Designing a nanobody against a bacterial plasmid stabilization protein

The starting design was a nanobody of 119 residues, modelled with all three of its CDR loops against a bacterial plasmid stabilization protein.

Target sequence: MYKIFPYKKAVKYYESLDDKTAKRVNNAIEAISKNPFEGAHIKRLRGTHEGKYRYAVGDLRIVYRVNAEDKTILIEAIGPRGDIYK

Starting nanobody: QVQLVETGGGLVQPGGSLRLSCAASGFLLSLTNMGWARQVPGKGLEWVSRIDISDNTYYQDSVKGRFTISRDNAKSTVYLQMNSLKPEDTAVYYCAKVKVDDPGLWTLWGQGTQVTVSS

Co-folded model of the target and the binder:
């Protein structure tokens, strides 16, 4: 499994979530840690976000980067899909 | 359910050691700042130690060099290794979540574990 390292702003958003939504995000981050590259909810980003991935959780997105050498995942942002790519 | 449960307290002689555990459930420890605080008899609640999401650790002066905070995110557990215990360390020890953007704001407390240091 990959180790998770979050940005502070991702943690701040996570802390704002109600219990039901946080549980869905918990499950998503566990799934990312097991296979960060492929899955129905995972999409590789392009353009200004090249090299990043997103995991979809309903209207939320988890944006992350993978360091394969260190087996680590940097969670860059968690937020609504309309805001997360700005 | 979101929950913290402390274990590992007990009676120990001065100079002894204890390791406290704080089992976390309902949230990801890797996304959470955590801390230990203690309620000393006849005094208020005081902070003991804190660990942030980058694994930086912080200690109050009276425990530096004797206590070590750590965590195992895969086991969802925070630890406090307490060495060279003194009677002044006698307290109920609590773990808590600490807000990432306000390290003075401690939320979601466990029920505590008693540590008694006595001859």
């Amino acid at each position: 499994m990959y180790k998770i390292f979050p940005y502070k702003k991702a943690v701040k958003y996570y802390e704002s979530l109600d219990d039901k939504t946080a549980k869905r995000v918990n499950n998503a981050i566990e799934a990312i840690s097991k296979n960060p590259f492929e899955g129905a909810h995972i999409k590789r980003l392009r353009g200004t976000h090249e090299g990043k991935y997103r995991y979809a959780v309903g209207d939320l997105r988890i944006v992350y980067r993978v360091n394969a050498e260190d087996k680590t995942i940097l969670i860059e942002a968690i937020g609504p899909r309309g805001d997360i790519y700005k | 359910q979101v929950q913290l449960v402390e274990t590992g307290g007990g009676l120990v002689q001065p100079g002894g050691s204890l390791r406290l555990s704080c089992a976390a459930s309902g949230f990801l420890l890797s996304l959470t700042n955590m801390g230990w605080a203690r309620q000393v008899p006849g005094k208020g609640l005081e902070w003991v130690s804190r660990i942030d999401i980058s694994d930086n650790t912080y200690y109050q002066d009276s425990v530096k060099g004797r206590f070590t905070i750590s965590r195992d995110n895969a086991k969802s557990t925070v630890y406090l290794q307490m060495n060279s215990l003194k009677p002044e360390d006698t307290a109920v020890y609590y773990c808590a979540k600490v807000k990432v953007d306000d390290p003075g704001l401690w939320t979601l407390w466990g029920q505590g574990t008693q540590v008694t240091v006595s001859s």

Residues are numbered sequentially along each chain, not by an antibody scheme. Every structure and effect on binding here is a computed estimate, presumably reasonable but never measured.

In CDR1, G26 and L28 made backbone hydrogen bonds to target N26 and Y14, respectively. L28 also lay against target N26 and I29, and L31 against target P6 and Y14. From CDR2, I53 met target P6 and V11. CDR3 ran along a target helix, where V100 contacted the helix's K8, V11, K12 and E15, with a backbone hydrogen bond to E15, and D101 formed a salt bridge with its K12. Each trial mutated the best design so far, called the template.

In the first trial the binder was changed by F27N/L31T, and predicted binding was impaired. F27 had only grazed target Y14 and N26, while L31 had rested on target P6 and Y14. The variant could not be placed reliably, so its contacts were unknown. Two smaller, polar side chains may have left CDR1 with too little nonpolar surface.

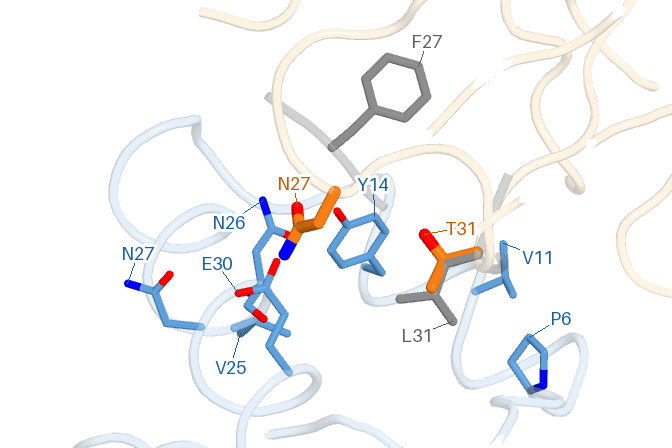
F27N/L31T laid onto the template's pose, with old side chains in gray, new ones in orange, and target residues, including P6, Y14 and N26, in blue. Dashes in these pictures mark polar contacts in a single prediction; some don't hold up in repeat predictions, and the text doesn't count them.

With L28N/V100A, the complex was expected to form less readily. L28 had covered target N26 and I29, and V100 the helix from target K8 to E15. No dependable binding mode emerged. Both loops lost hydrophobic surface at once, a plausible cause that could not be assigned to either mutation alone.

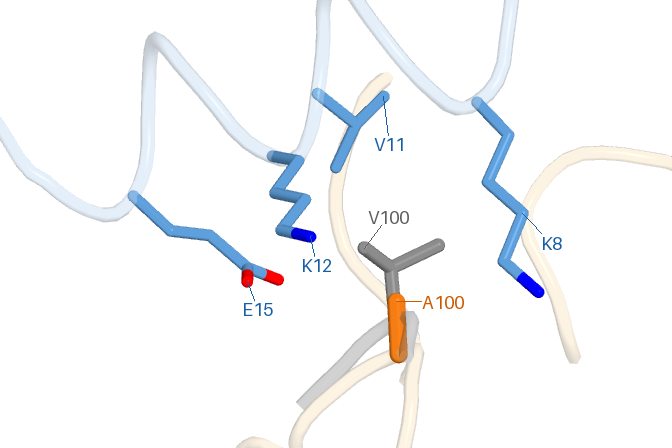
V100A laid onto the template's pose, beside target K8, V11, K12 and E15.

Next came S30V/K99P, and the computed verdict was a loss. S30 had made only glancing contact with target I4 and P6, as had K99 with target E15, and the variant's position was uncertain. Such light contacts explained little. Proline restricts the backbone and valine branches close to it, so altered loop shapes were one possibility.

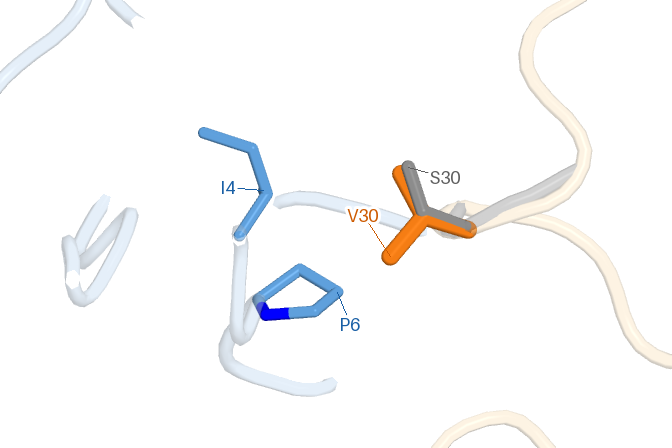
S30V beside target I4 and P6.

The binder then received S30A/L31F, and predicted binding improved. A30 settled against target I4, which serine had only brushed. F31 kept leucine's contacts with target P6 and Y14 and extended to A10, V11, I29, I75 and I78, a largely nonpolar patch where helices meet strands. The larger ring probably filled this space better, although the trial did not separate the two mutations. Elsewhere, L28 gained packing against target Y14, K99 gained a salt bridge with target E15, and I53 lost target P6. This variant became the template.

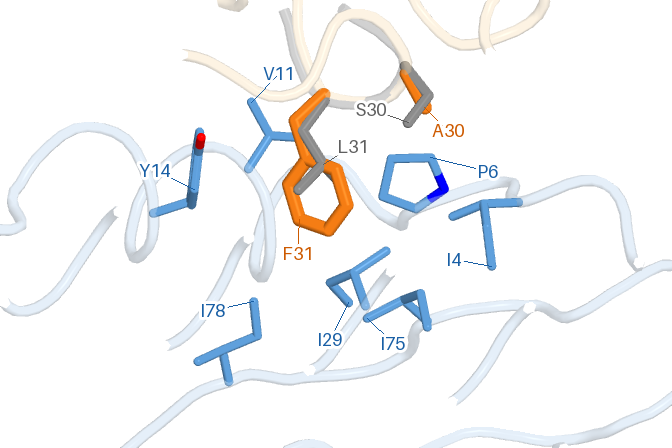
S30A/L31F among target I4, P6, V11, Y14, I29, I75 and I78.

When this template underwent F27E/L28D, the complex was predicted to form far less readily. F27 had been peripheral, but L28 had nestled against target Y14, N26 and I29. No trustworthy pose was found for the variant. Burying a carboxylate without a compensating partner is costly, so aspartate probably suited leucine's site poorly, though the neighbouring glutamate may have contributed.

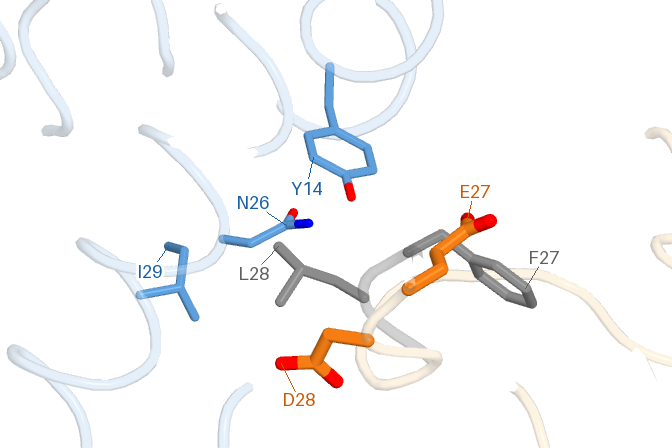
F27E/L28D laid onto the template's pose, near target Y14, N26 and I29.

For F31L/V100A, the modelled verdict was a large loss. The pair removed the ring that had spanned the target's nonpolar patch and shortened the side chain lying on target V11 and E15. The binder could no longer be positioned with confidence, perhaps because its hold had loosened in two loops together.

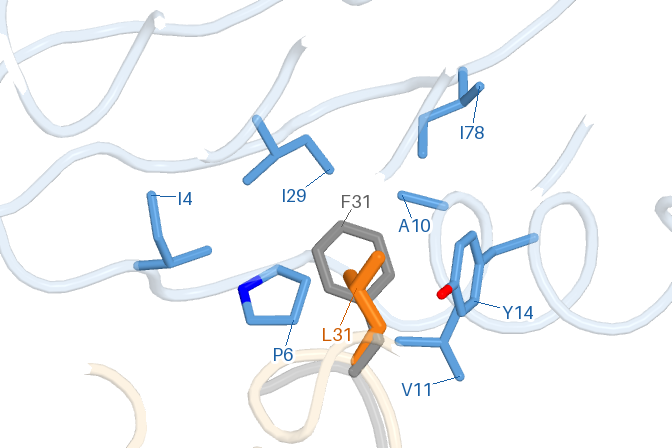
F31L with target I4, P6, A10, V11, Y14, I29 and I78.

Changing the binder by D55E had no net effect on predicted binding. In CDR2, D55 had formed a salt bridge with target K3, whereas the longer glutamate, despite its identical charge, hardly reached that lysine. The bridge apparently contributed little, as is common for ion pairs exposed to water. The template kept D55.

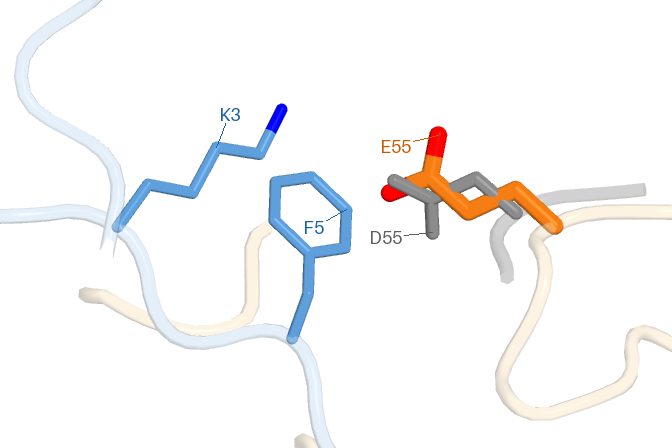
D55E near target K3 and F5.

After A30F/V100I, the complex was expected to form less readily. F30 retained target I4 and added I29. I100 retained target V11 and E15 and added K8, K12 and a backbone hydrogen bond to E15. However, I53 lost its packing against target V11, and K99 lost its salt bridge with target E15. The extra bulk may have shifted the loops, showing how more contact at mutated sites can accompany a poorer overall fit.

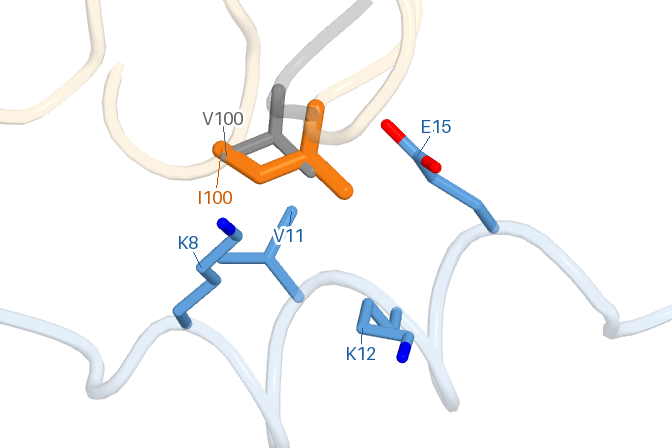
V100I against target K8, V11, K12 and E15.

The next trial was L28I/V100Y, and its computed verdict was a heavy loss. L28 had fitted against target Y14, N26 and I29, and V100 against target V11 and E15, but the variant had no reliable placement. Isoleucine branches nearer the backbone than leucine, and tyrosine is much larger than valine, so either could have been a mismatch in shape.

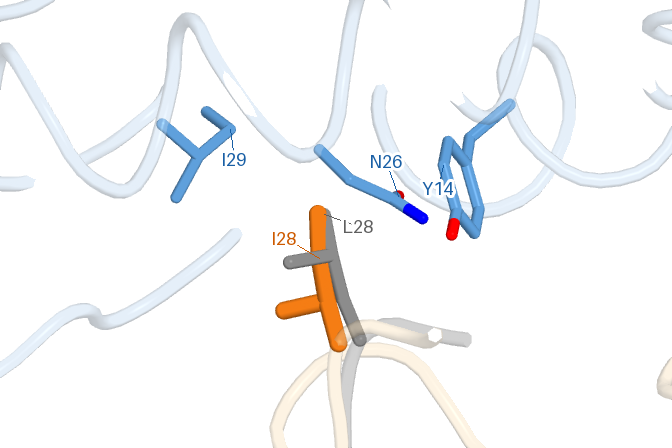
L28I beside target Y14, N26 and I29.

The binder was changed by I53T, and a large enhancement of predicted binding followed. Isoleucine had leaned on target K8 and V11, while threonine kept only V11. A smaller side chain bearing a hydroxyl may have sat more comfortably near the charged lysine while still offering a methyl group to the valine. The contacts alone did not explain the size of the gain. T53 joined the template.

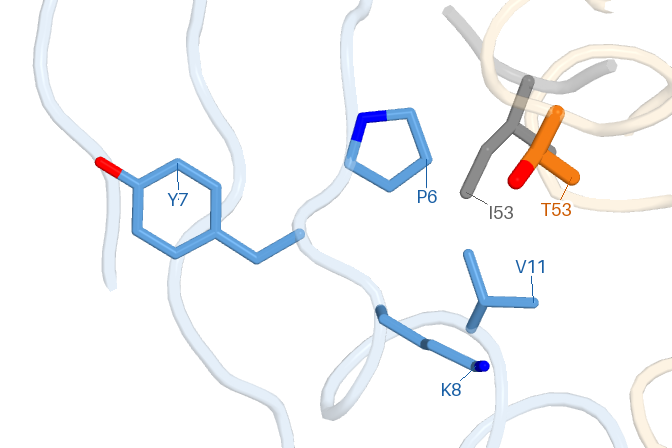
I53T with target P6, Y7, K8 and V11.

With S54D/G104D, the complex was predicted to form more readily. S54 had lacked a stable partner, and D54 merely brushed target F5. Position 104, in CDR3, made no lasting target contact before or after. Added negative charge might have complemented target lysines such as K8 and K12 from a distance, but no new salt bridge supported that idea. Both mutations were carried forward.

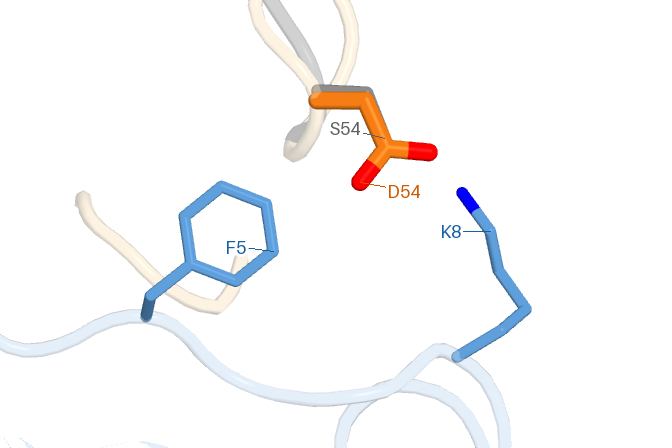
S54D near target F5 and K8.

For L28K/D101Y, the predicted verdict was a large loss. The first mutation put a charge where leucine had packed against target Y14, N26 and I29. The second removed the carboxylate that had paired with target K12. Either could have been damaging, and the modelled complex was too uncertain to show where the new side chains went.

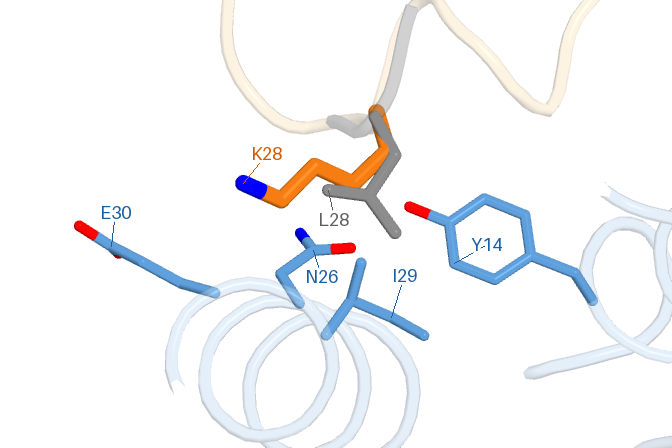
L28K beside target Y14, N26, I29 and E30.

The binder next received V100Y alone, which severely impaired predicted binding. Valine had rested on target V11 and E15. Tyrosine kept V11 and the backbone hydrogen bond to E15, but exchanged packing against E15 for target K8 and K12. The ring was probably too large to sit on the helix as valine did. This mutation could therefore have sufficed for the loss with L28I/V100Y, leaving the effect of L28I unresolved.

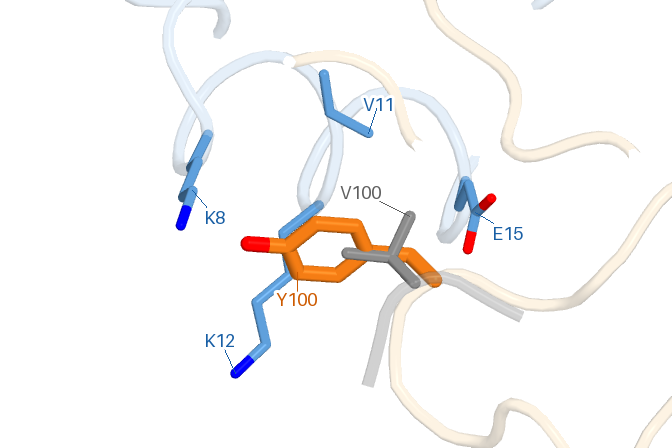
V100Y against target K8, V11, K12 and E15.

When the template underwent G26Q/D54V, the complex was expected to form much less readily. Q26 preserved the backbone hydrogen bond to target N26, and V54 lost only a faint contact with target F5, so the contacts did not account for the drop. Glycine may have permitted a backbone shape that CDR1 needed, or the charge of D54 may have mattered.

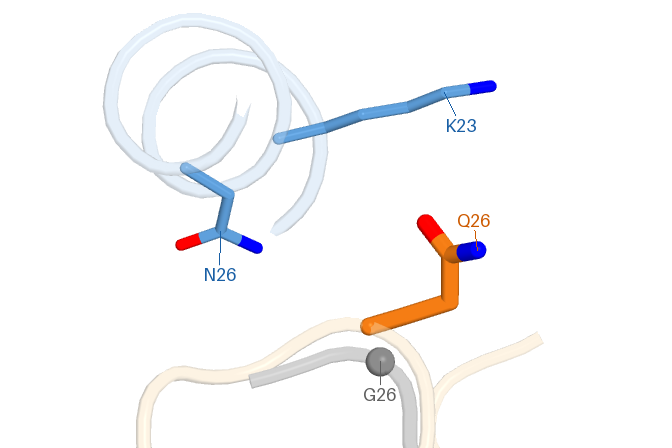
G26Q near target K23 and N26.

Then came F27Y, and the computed verdict was a loss. Phenylalanine had skimmed target Y14 and N26, whereas tyrosine lay more fully against Y14. That closer contact did not explain the outcome. The added hydroxyl was the only chemical difference, and it may have disturbed how the ring sat within the binder's own loop.

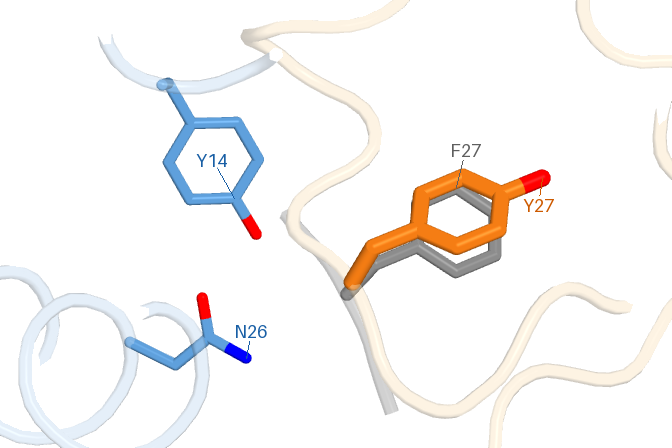
F27Y beside target Y14 and N26.

The binder was changed by F31L alone, and predicted binding fell sharply. Leucine still reached target P6, Y14 and I29 but gave up I4, A10, V11, I75 and I78. L28 also lost its packing against target Y14, and K99 its salt bridge with target E15, while A30 gained target I4 and T53 moved from target V11 to P6. This reversal isolated the value of F31 and suggested that its ring both filled the patch and helped seat the rest of the interface.

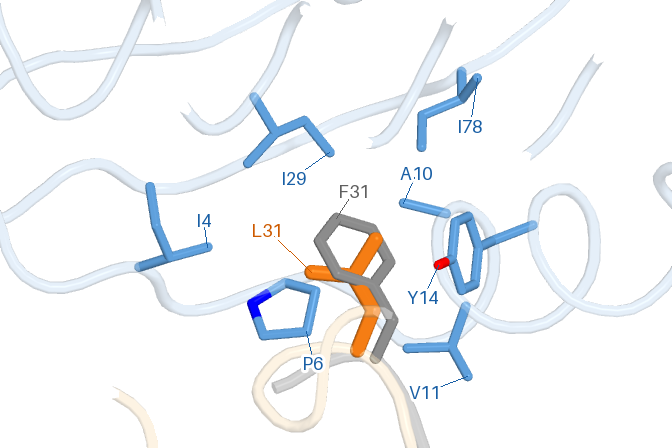
F31L among target I4, P6, A10, V11, Y14, I29 and I78.

The best design overall carried S30A/L31F/I53T/S54D/G104D. It was predicted to bind far better than the starting nanobody, and its interface was modelled with confidence.

Final nanobody: QVQLVETGGGLVQPGGSLRLSCAASGFLLAFTNMGWARQVPGKGLEWVSRIDTDDNTYYQDSVKGRFTISRDNAKSTVYLQMNSLKPEDTAVYYCAKVKVDDPDLWTLWGQGTQVTVSS

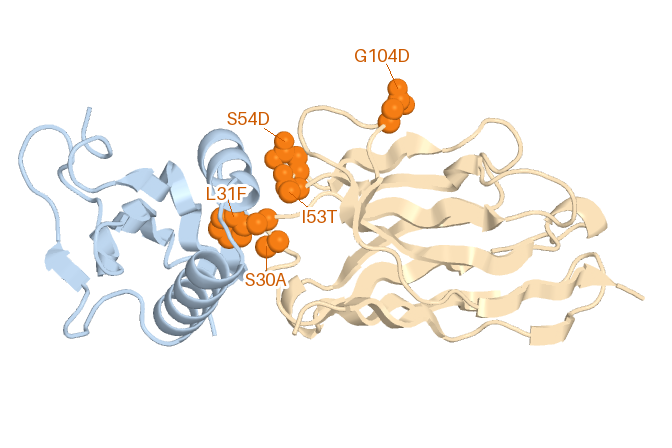
The whole final complex, with the target in pale blue, the binder in pale orange and the side chains that differ from the start as orange spheres.

Against this target, the predictions favored a hydrophobic centre supplied by CDR1. Binder position 31 called for phenylalanine over leucine, spanning the patch around target P6, Y14, I29, I75 and I78. Beside it, L28 covered target Y14, N26 and I29, and backbone hydrogen bonds tied G26 and L28 to the target. Along the target helix, compact side chains did best, with threonine at binder position 53 and valine at 100 both meeting target V11. Complementary charges completed the interface, binder K99 pairing with target E15 and binder D101 with target K12. Aspartates at binder positions 54 and 104 were favored as a pair, for uncertain reasons.

The predictions argued most directly against leucine at binder position 31 and tyrosine at 100 or 27. They also discouraged polar or charged replacements for L28, added bulk at 30, and giving up G26, K99 or D101, although those warnings came only from paired mutations.